Designing a minibinder for a restriction endonuclease S subunit

How does a small protein grip a surface that is part oil and part charge? This site on a bacterial restriction endonuclease subunit S sets aromatic and aliphatic side chains among charged and polar ones, mostly along helices, with a loop beside them. A binder has to fit that shape while accounting for every polar group it takes out of water.

The target sequence: MGDIALKITSGGTPNTKKLEYWENGTIPWMSSGEVNLKIIFKTEKFITQKGLENSSAKLIPKNSLVIALAGQGKTRGKVARTRIDLTTNQSLAALIFDEKNINSDYVYYFLTTQYKNLRQISLGNSGRGGLNLQMISDYRIPLLSLDEQERIVKILDKFDRLTNSITEGLPKEIDLRQKQYEYYRDLLLNFDK

The starting binder, 63 residues long: EPVTVEEFQKALDKASKALEEYERYKDSDDSDEDDEELEKLRKKVIKANKEALRSFKNLKIER

Here is the predicted structure of the unmutated complex.
């Protein structure tokens, strides 16, 4: 991974007791749990320019990847694609690519196939359960031509859209009763209301 | 076991064709929301995509 990324870096959390770092902020600030959204078009919270300048937070360009280094439950090892410029908390690593050579969505899709392995590696490292920047940098991926990367992404993007539609179209009775879908159904599914 | 680039490309071709067939039928005048043919095509897409992702997971890393 380190040989193909322009930069691999973690974020930071501006001092939450300093209102001037947060109030009226316009810079998106992503929390670890938002990795579950898969594609980030917006964040729940924002920081100010002062917040950015007075913390370890770093501005990450759109079309990057974020991977959860830590987090409760099943969050650790999950990846998301960004579509806005944003910052992240310290428990996310950002992977920034040169779009001339690497399609970040190609890397996203490969890393989604690696979730179980990433979690396994994180457990073996410290017993506390955590990924670090060195583990991410050392993680190997298959390199294909940019044209092949783009083709793979186009096919997998179509399937990802269909899978979301299929998930929403699973037998309405079963899915509507399952609490695990409640969050996404209230926000995303039109079938309920 | 490692998967060759050629094997992965074949799995992608199969997935692409399944998606095209599904989309063409879904957008046709013959399709209905719950008809048997639409469900058959959805299952074919899901299966082909799972095979493509499994191939991608196991794709040989060249060095």
């Amino acid at each position: 991974m380190g040989d193909i990324a322009l930069k691999i870096t973690s974020g930071g959390t501006p001092n939450t007791k300093k209102l001037e770092y947060w109030e009226n902020g316009t810079i998106p600030w992503m929390s670890s749990g938002e990795v579950n959204l898969k594609i980030i078009f917006k964040t729940e919270k924002f920081i100010t320019q002062k917040g950015l300048e007075n913390s370890s937070a770093k501005l990450i360009p759109k079309n990057s990847l974020v991977i959860a280094l830590a987090g409760q439950g099943k969050t650790r090892g999950k990846v998301a694609r960004t579509r806005i410029d944003l910052t992240t908390n310290q428990s996310l690593a950002a992977l920034i690519f040169d779009e001339k050579n690497i399609n970040s969505d190609y890397v996203y899709y490969f890393l989604t196939t690696q979730y179980k392995n990433l979690r396994q590696i994180s457990l073996g490292n410290s017993g506390r359960g955590g990924l670090n920047l060195q583990m991410i940098s050392d993680y190997r991926i298959p390199l294909l031509s940019l044209d092949e990367q783009e083709r793979i992404v186009k096919i997998l993007d179509k399937f990802d859209r269909l899978t979301n539609s299929i998930t929403e179209g699973l037998p309405k009775e079963i899915d509507l009763r399952q609490k695990q879908y409640e969050y996404y159904r209230d926000l995303l599914l039109n079938f309920d209301k | 076991e490692p998967v060759t680039v050629e094997e992965f490309q074949k799995a992608l071709d199969k997935a692409s064709k399944a998606l095209e067939e599904y989309e063409r039928y879904k957008d046709s005048d013959d399709s209905d929301e719950d008809d048997e043919e639409l469900e058959k095509l959805r299952k074919k897409v899901i299966k082909a995509n799972k095979e493509a992702l499994r191939s991608f997971k196991n794709l040989k890393i060249e060095r």

At the start, the binder's first helix runs along the target from Leu144 to Leu162. Its second reaches from target Leu162 across to Tyr106, Tyr109, Phe110 and Thr113, and its tail lies against target Arg140 to Pro142. All structures and binding effects here are a prediction model's estimates, not measurements. Each candidate is built from, and compared with, the best design so far: the incumbent.

1. If binder Leu53 were changed to His and Arg63 to Lys, binding would probably be severely compromised. Leu53, in the second helix, rests against target Leu156, while Arg63 in the tail only grazes target Arg140. The candidate cannot be placed on the target with confidence. A polar ring in place of a greasy contact is the likelier cause, though the pairing prevents a firm assignment.

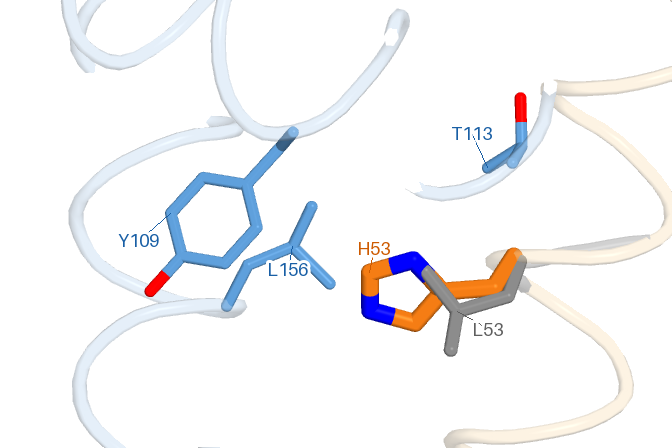
Leu53 to His, overlaid on the earlier pose near target Tyr109, Thr113 and Leu156, with the old side chain gray, the new one orange and target residues blue. The close-ups each come from a single predicted structure, whose polar contacts are dashed; some don't hold up in repeat predictions, and the text doesn't count them.

2. The predicted outcome for binder Asp13 to Arg with Arg42 to Glu is a loss against the incumbent. Asp13, in the first helix, forms a salt bridge with target Arg151; arginine finds no steady partner, plausibly because like charges repel. In the second helix, Glu42 meets target Ile166, where Arg42 only brushed target Gly169. Binder Ala15 and Leu19 also reach target Phe159, while binder Ser16 leaves target Ile155.

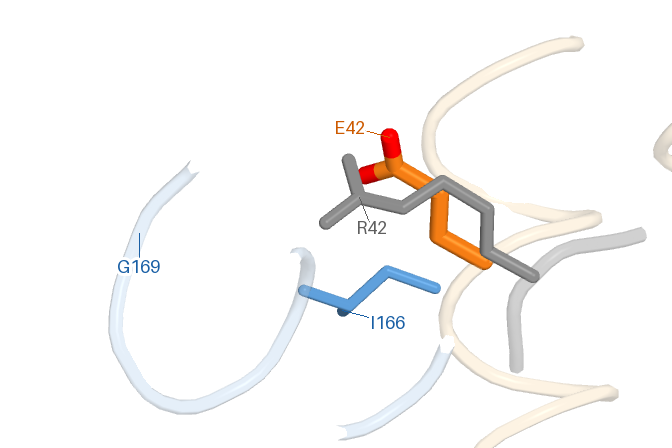
Arg42 to Glu, with target Ile166 and Gly169.

3. The candidate with Asn49 to Phe and Lys57 to Arg shows a gain in predicted affinity. Both sit in the second helix. Asn49 touched target Phe159, and the larger, nonpolar ring also covers target Ile155 and Leu156. Arg57 keeps the contact with target Thr113, adds a backbone hydrogen bond to target Gln114 and, like binder Leu53, reaches target Phe191. Burying more hydrophobic surface is a plausible explanation, but neither substitution is tested alone. Both are carried forward.

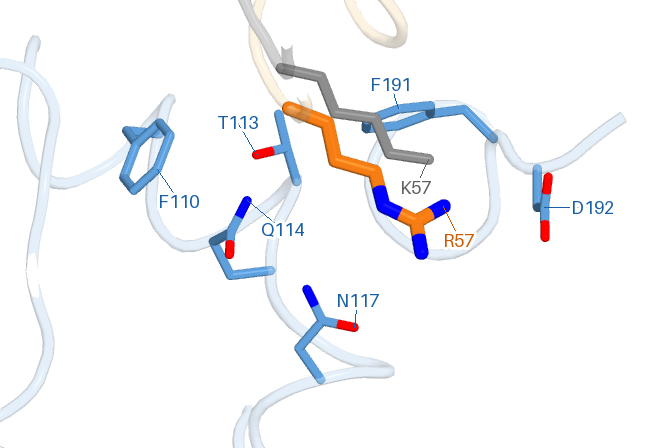
Lys57 to Arg, with target residues including Thr113, Gln114 and Phe191.

4. Once Leu53 to Tyr and Phe56 to Val are introduced into the binder, the modelled interaction weakens sharply. In the incumbent, Leu53 contacts target Leu156, Leu188 and Phe191, and Phe56, a turn further on, nestles among target Tyr106, Tyr109, Phe110, Thr113 and Leu156. No reliable binding geometry emerges for the candidate. Tyrosine may crowd one spot while valine underfills the other.

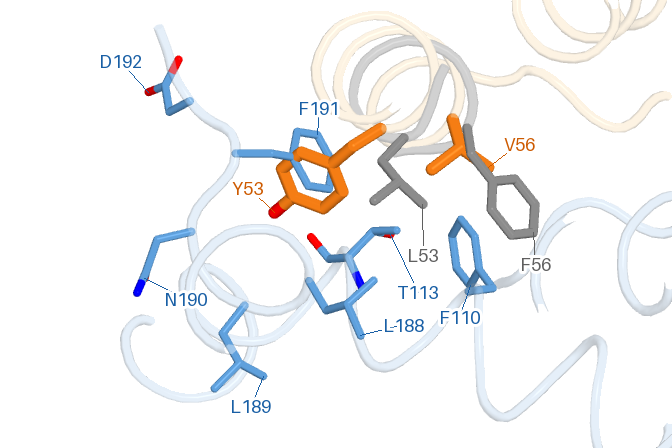
Phe56 to Val and Leu53 to Tyr, overlaid on the earlier pose near target Phe110, Thr113, Leu188 and Phe191.

5. Adding Glu33 to Asp and Lys60 to Glu to the binder should make binding tighter. Position 33, in the loop between the helices, has no lasting target contact in either form, and position 60 in the tail just skims target Pro142 before and after. The binder becomes more negative, but the contacts do not explain the gain. This candidate becomes the incumbent.

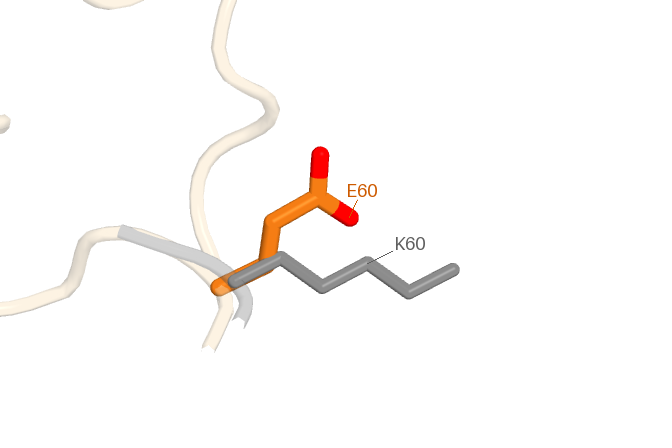
Lys60 to Glu, with no target residue close enough to draw.

6. If binder Ile46 became Val and Glu62 became Thr, binding would probably be about the same. Position 46, in the second helix, trades glancing contacts with target Phe159 and Ile166 for packing against target Tyr184. Position 62 loses its backbone hydrogen bond to target Arg140. New contacts elsewhere, including a salt bridge from binder Arg57 to target Asp192, bring no net benefit, and the incumbent stays.

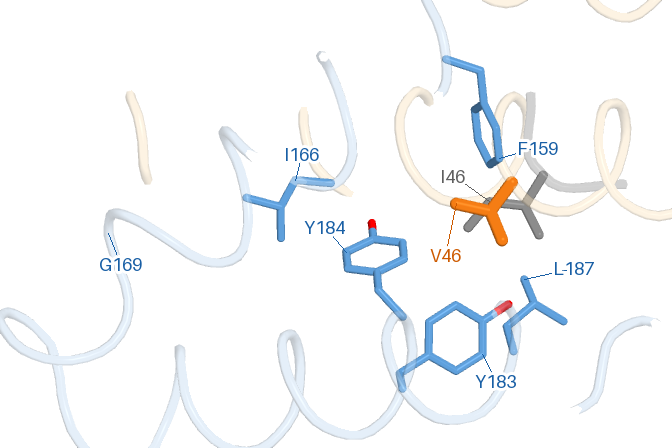
Ile46 to Val, with target residues including Phe159, Ile166 and Tyr184.

7. For binder Val45 to Ile with Arg57 to Thr, the computed outcome is a large loss. Ile45, in the second helix, still meets target Phe159 and Leu162, and Thr57 retains the contacts with target Thr113 and Gln114. Yet the binder shifts: its Gln9 leaves target Glu148, and its Arg42 pairs with target Glu173. Extra bulk at 45 or a branched residue at 57 might disturb the seating, but the local contacts leave the cause open.

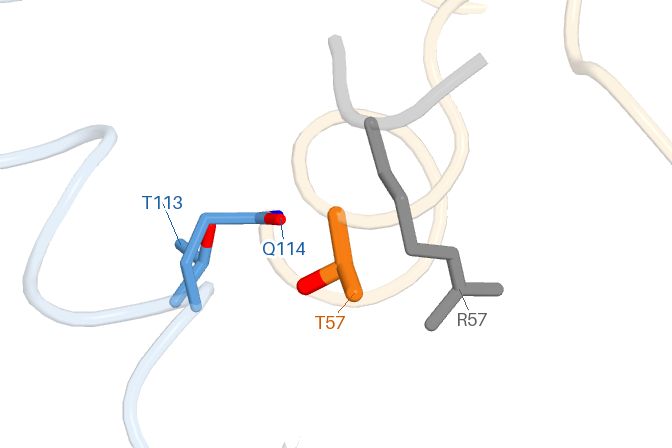
Arg57 to Thr, with target Thr113 and Gln114.

8. The candidate with Val5 to Phe and Phe49 to Ile comes out level in predicted affinity. Phe5, early in the first helix, keeps the contact with target Leu144 and adds Glu148, which binder Gln9 gives up. Ile49 holds target Phe159 but loses Ile155 and Leu156, while binder Leu19 picks up target Ile155. The gains and losses may cancel, and neither substitution is kept.

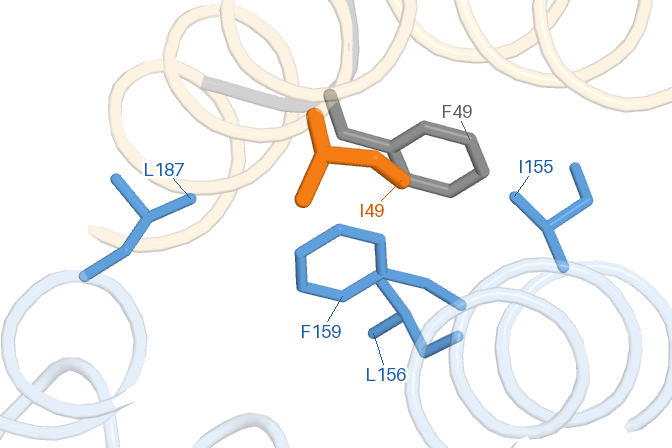
Phe49 to Ile, with target Ile155, Leu156, Phe159 and Leu187.

9. Once binder Glu60 and Glu62 are both changed to Asp, the predicted interaction weakens. Each tail side chain keeps its charge and loses a methylene. Position 60 gives up its faint touch on target Pro142, and position 62 exchanges a backbone hydrogen bond to target Arg140 for a salt bridge with it. That trade does not obviously explain the loss, and it shows that a new salt bridge guarantees nothing.

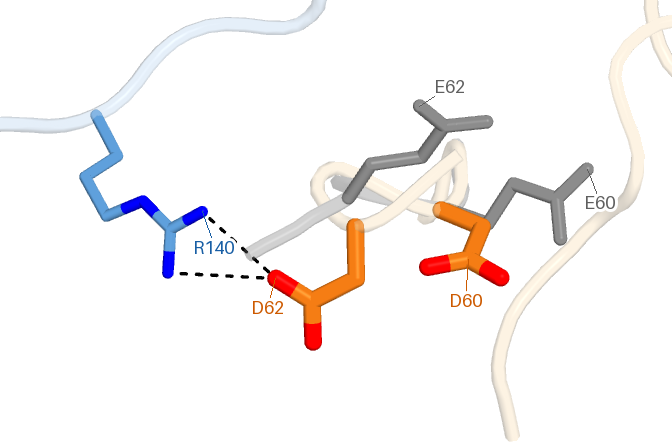
Glu62 to Asp and Glu60 to Asp, with target Arg140.

10. Adding Leu38 to Arg and Phe56 to Ala to the binder should make binding much weaker. Leu38, in the second helix, has no regular target partner, whereas alanine at 56 removes the ring that sits among target Tyr106, Tyr109 and Phe110. The candidate finds no dependable placement. As with valine in candidate 4, an underfilled aromatic pocket is the natural suspect.

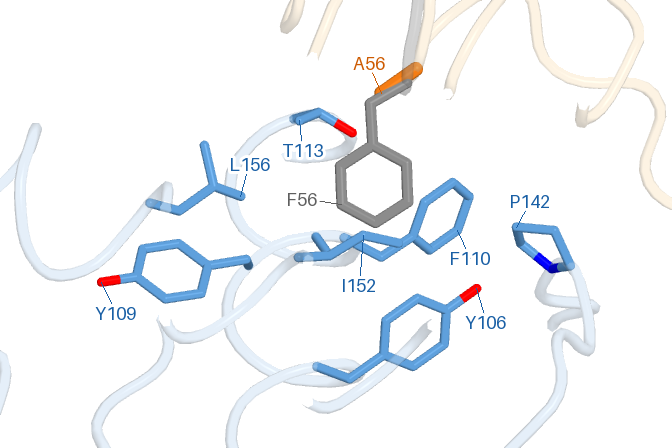
Phe56 to Ala, overlaid on the earlier pose near target Tyr106, Tyr109, Phe110 and Leu156.

11. If binder Asp13 were replaced by Asn and Glu39 by Gln, binding would probably be little changed. Asn13 turns the salt bridge with target Arg151 into a hydrogen bond, and position 39, in the second helix, has no consistent target contact either way. Set beside candidate 2, this suggests that target Arg151 accepts a neutral polar partner more readily than a positive one. The incumbent stands.

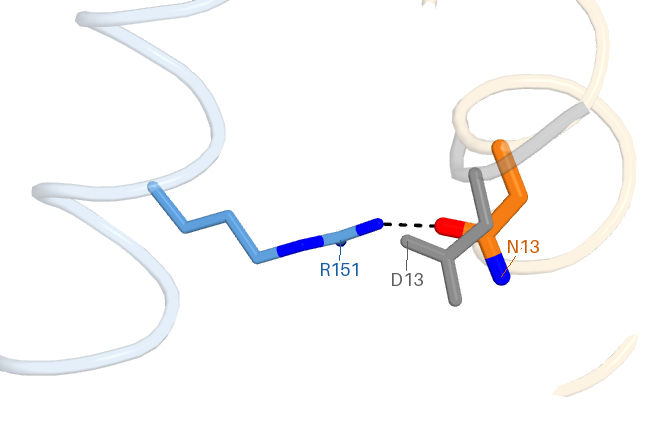
Asp13 to Asn, with target Arg151.

12. The expected outcome for binder Phe8 to Leu with Val45 to Ala is a heavy loss. Phe8, in the first helix, leans on target Ile152, and Val45 on target Phe159 and Leu162. With both shortened, the binder's position becomes uncertain. Thinner hydrophobic packing on both helices is a reasonable explanation, though the share of each is unknown.

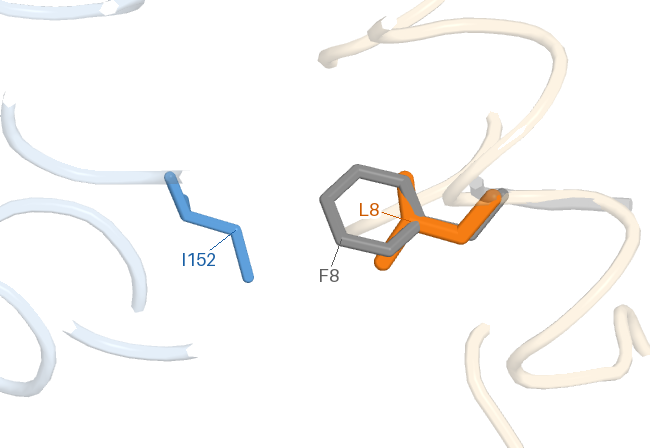
Phe8 to Leu, overlaid on the earlier pose near target Ile152.

13. The candidate with Arg57 to Gly and Glu62 to Tyr roughly matches the incumbent's predicted affinity. Gly57 keeps the backbone hydrogen bond to target Gln114, although both it and binder Phe56 lose touch with target Thr113. Tyr62 merely brushes target Arg140, without the former hydrogen bond. The arginine side chain at 57 therefore looks dispensable here. Neither change is carried forward.

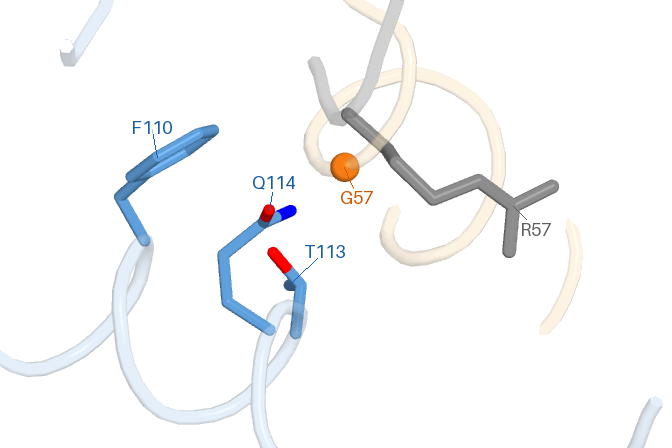
Arg57 to Gly, with target Phe110, Thr113 and Gln114.

14. Once Asp13 to Asn and Leu59 to Met enter the binder, the modelled interaction persists at about the same strength. Asn13 again hydrogen bonds to target Arg151. In the tail, Met59 preserves leucine's contact with target Pro142 and extends to target Leu144. A flexible nonpolar chain seems a fair stand-in for leucine, but the incumbent remains.

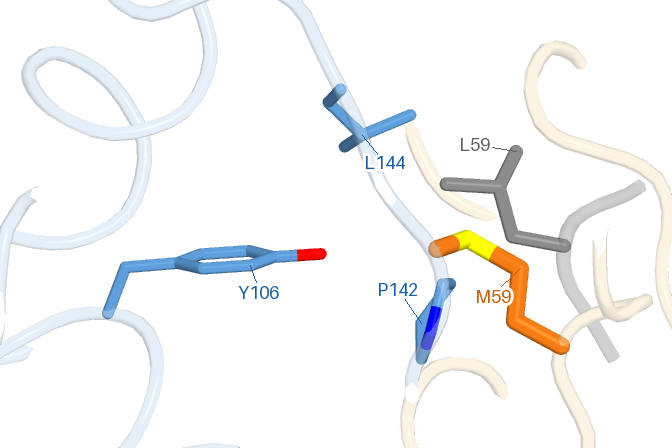
Leu59 to Met, with target Tyr106, Pro142 and Leu144.

15. Adding Glu39 to Ile and Glu62 to Met to the binder should make little difference to binding. Position 39 still has no settled partner, Met62 drops the backbone hydrogen bond to target Arg140, and binder Lys50 gains contact with target Leu187. As in candidates 6 and 13, that hydrogen bond appears optional. The incumbent is retained.

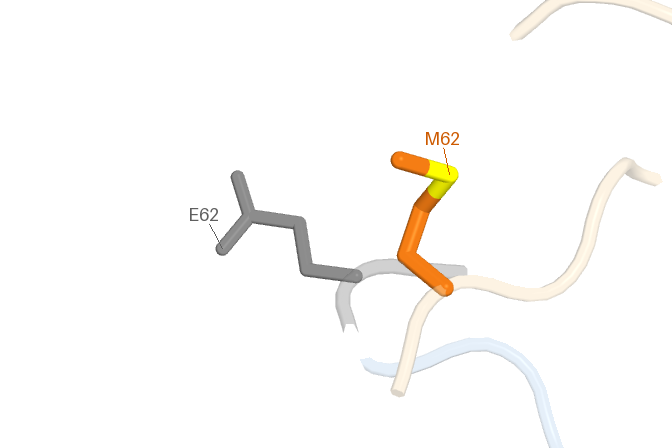
Glu62 to Met, with no target residue near enough to show.

16. If binder Arg57 became Thr and Leu59 became Ser, binding would probably suffer greatly. The original residues engage target Thr113 and Gln114, and target Pro142, respectively; the candidate yields no trustworthy complex. Small, polar serine may cover the proline poorly. However, Thr57 also appears in the large loss of candidate 7, so either substitution could be responsible.

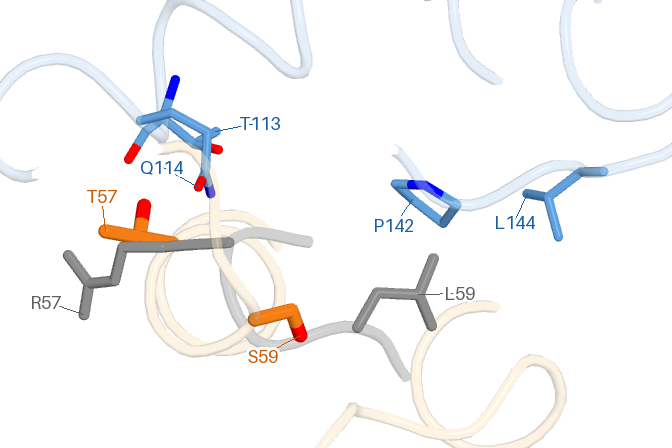
Arg57 to Thr and Leu59 to Ser, overlaid on the earlier pose near target Thr113, Gln114, Pro142 and Leu144.

17. For binder Phe56 to Gln with Arg57 to Tyr, the predicted outcome is a steep loss. Glutamine offers a polar amide to target Tyr106, Tyr109 and Phe110, while tyrosine puts a bulky ring beside target Thr113 and Gln114. No convincing bound arrangement results. Losing Phe56 is the common thread with candidates 4 and 10, though Tyr57 may contribute.

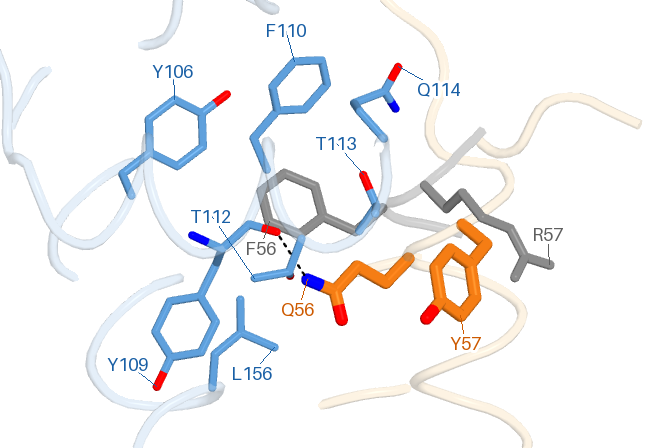
Phe56 to Gln and Arg57 to Tyr, with target residues including Tyr106, Tyr109, Phe110, Thr113 and Gln114.

18. The candidate with Leu12 to Tyr and Leu59 to Trp shows a large drop in predicted affinity. Leu12, in the first helix, fits against target Ile152 and Ile155, and Leu59 against target Pro142. The new contacts cannot be read because the binder's placement is uncertain. Either ring may be too big for a space that suits leucine.

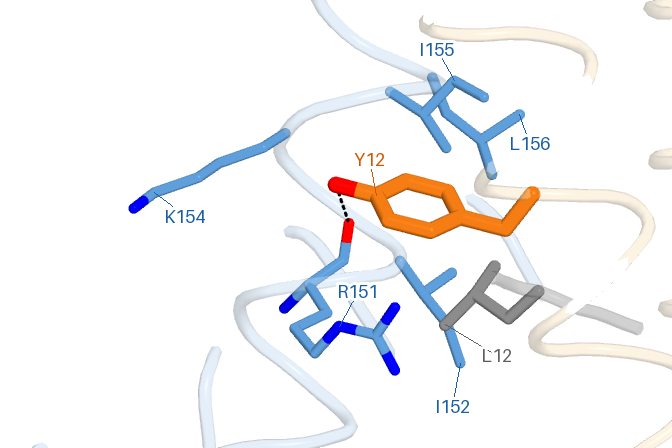
Leu12 to Tyr, with target residues including Arg151, Ile152 and Ile155.

The best design overall is candidate 5, which carries Glu33 to Asp, Asn49 to Phe, Lys57 to Arg and Lys60 to Glu. It is predicted to bind far better than the starting binder, and its interface is modelled with confidence.

The final sequence: EPVTVEEFQKALDKASKALEEYERYKDSDDSDDDDEELEKLRKKVIKAFKEALRSFRNLEIER

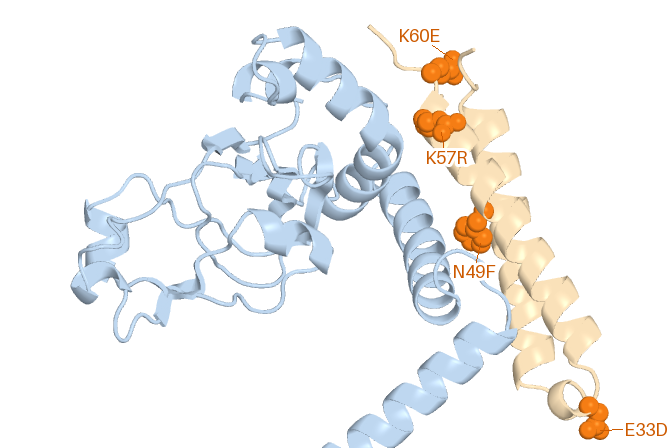
The final complex, with the target pale blue, the binder pale orange and side chains that differ from the start as orange spheres.

What does this target want from a binder? The predictions favor a closely fitted hydrophobic face. Binder Phe8, Leu12, Val45, Phe49 and Leu53 cover the stripe formed by target Ile152, Ile155, Leu156, Phe159 and Leu162. Binder Phe56 sits among target Tyr106, Tyr109 and Phe110, and binder Leu59 and Ile61 cover the loop around target Pro142. Since the substitutions come in pairs, each preference is an inference, but the pattern points to phenylalanine at 8 and 56, leucine at 12 and 53, valine at 45, a sizeable nonpolar residue at 49, and leucine or methionine at 59.

Around that core, the predictions favor Asp or Asn at binder position 13, facing target Arg151, and the pairing of binder Asp33 with Glu60, for reasons the contacts do not reveal. Binder position 57 accepts arginine or even glycine, and positions 39 and 62 tolerate varied chemistry. The binder changes to avoid are those that accompany predicted losses: a positive charge at 13, Thr or Tyr at 57, Asp at both 60 and 62, smaller or polar residues at 8, 45, 53, 56 or 59, and bulky rings in place of the leucines at 12, 53 and 59.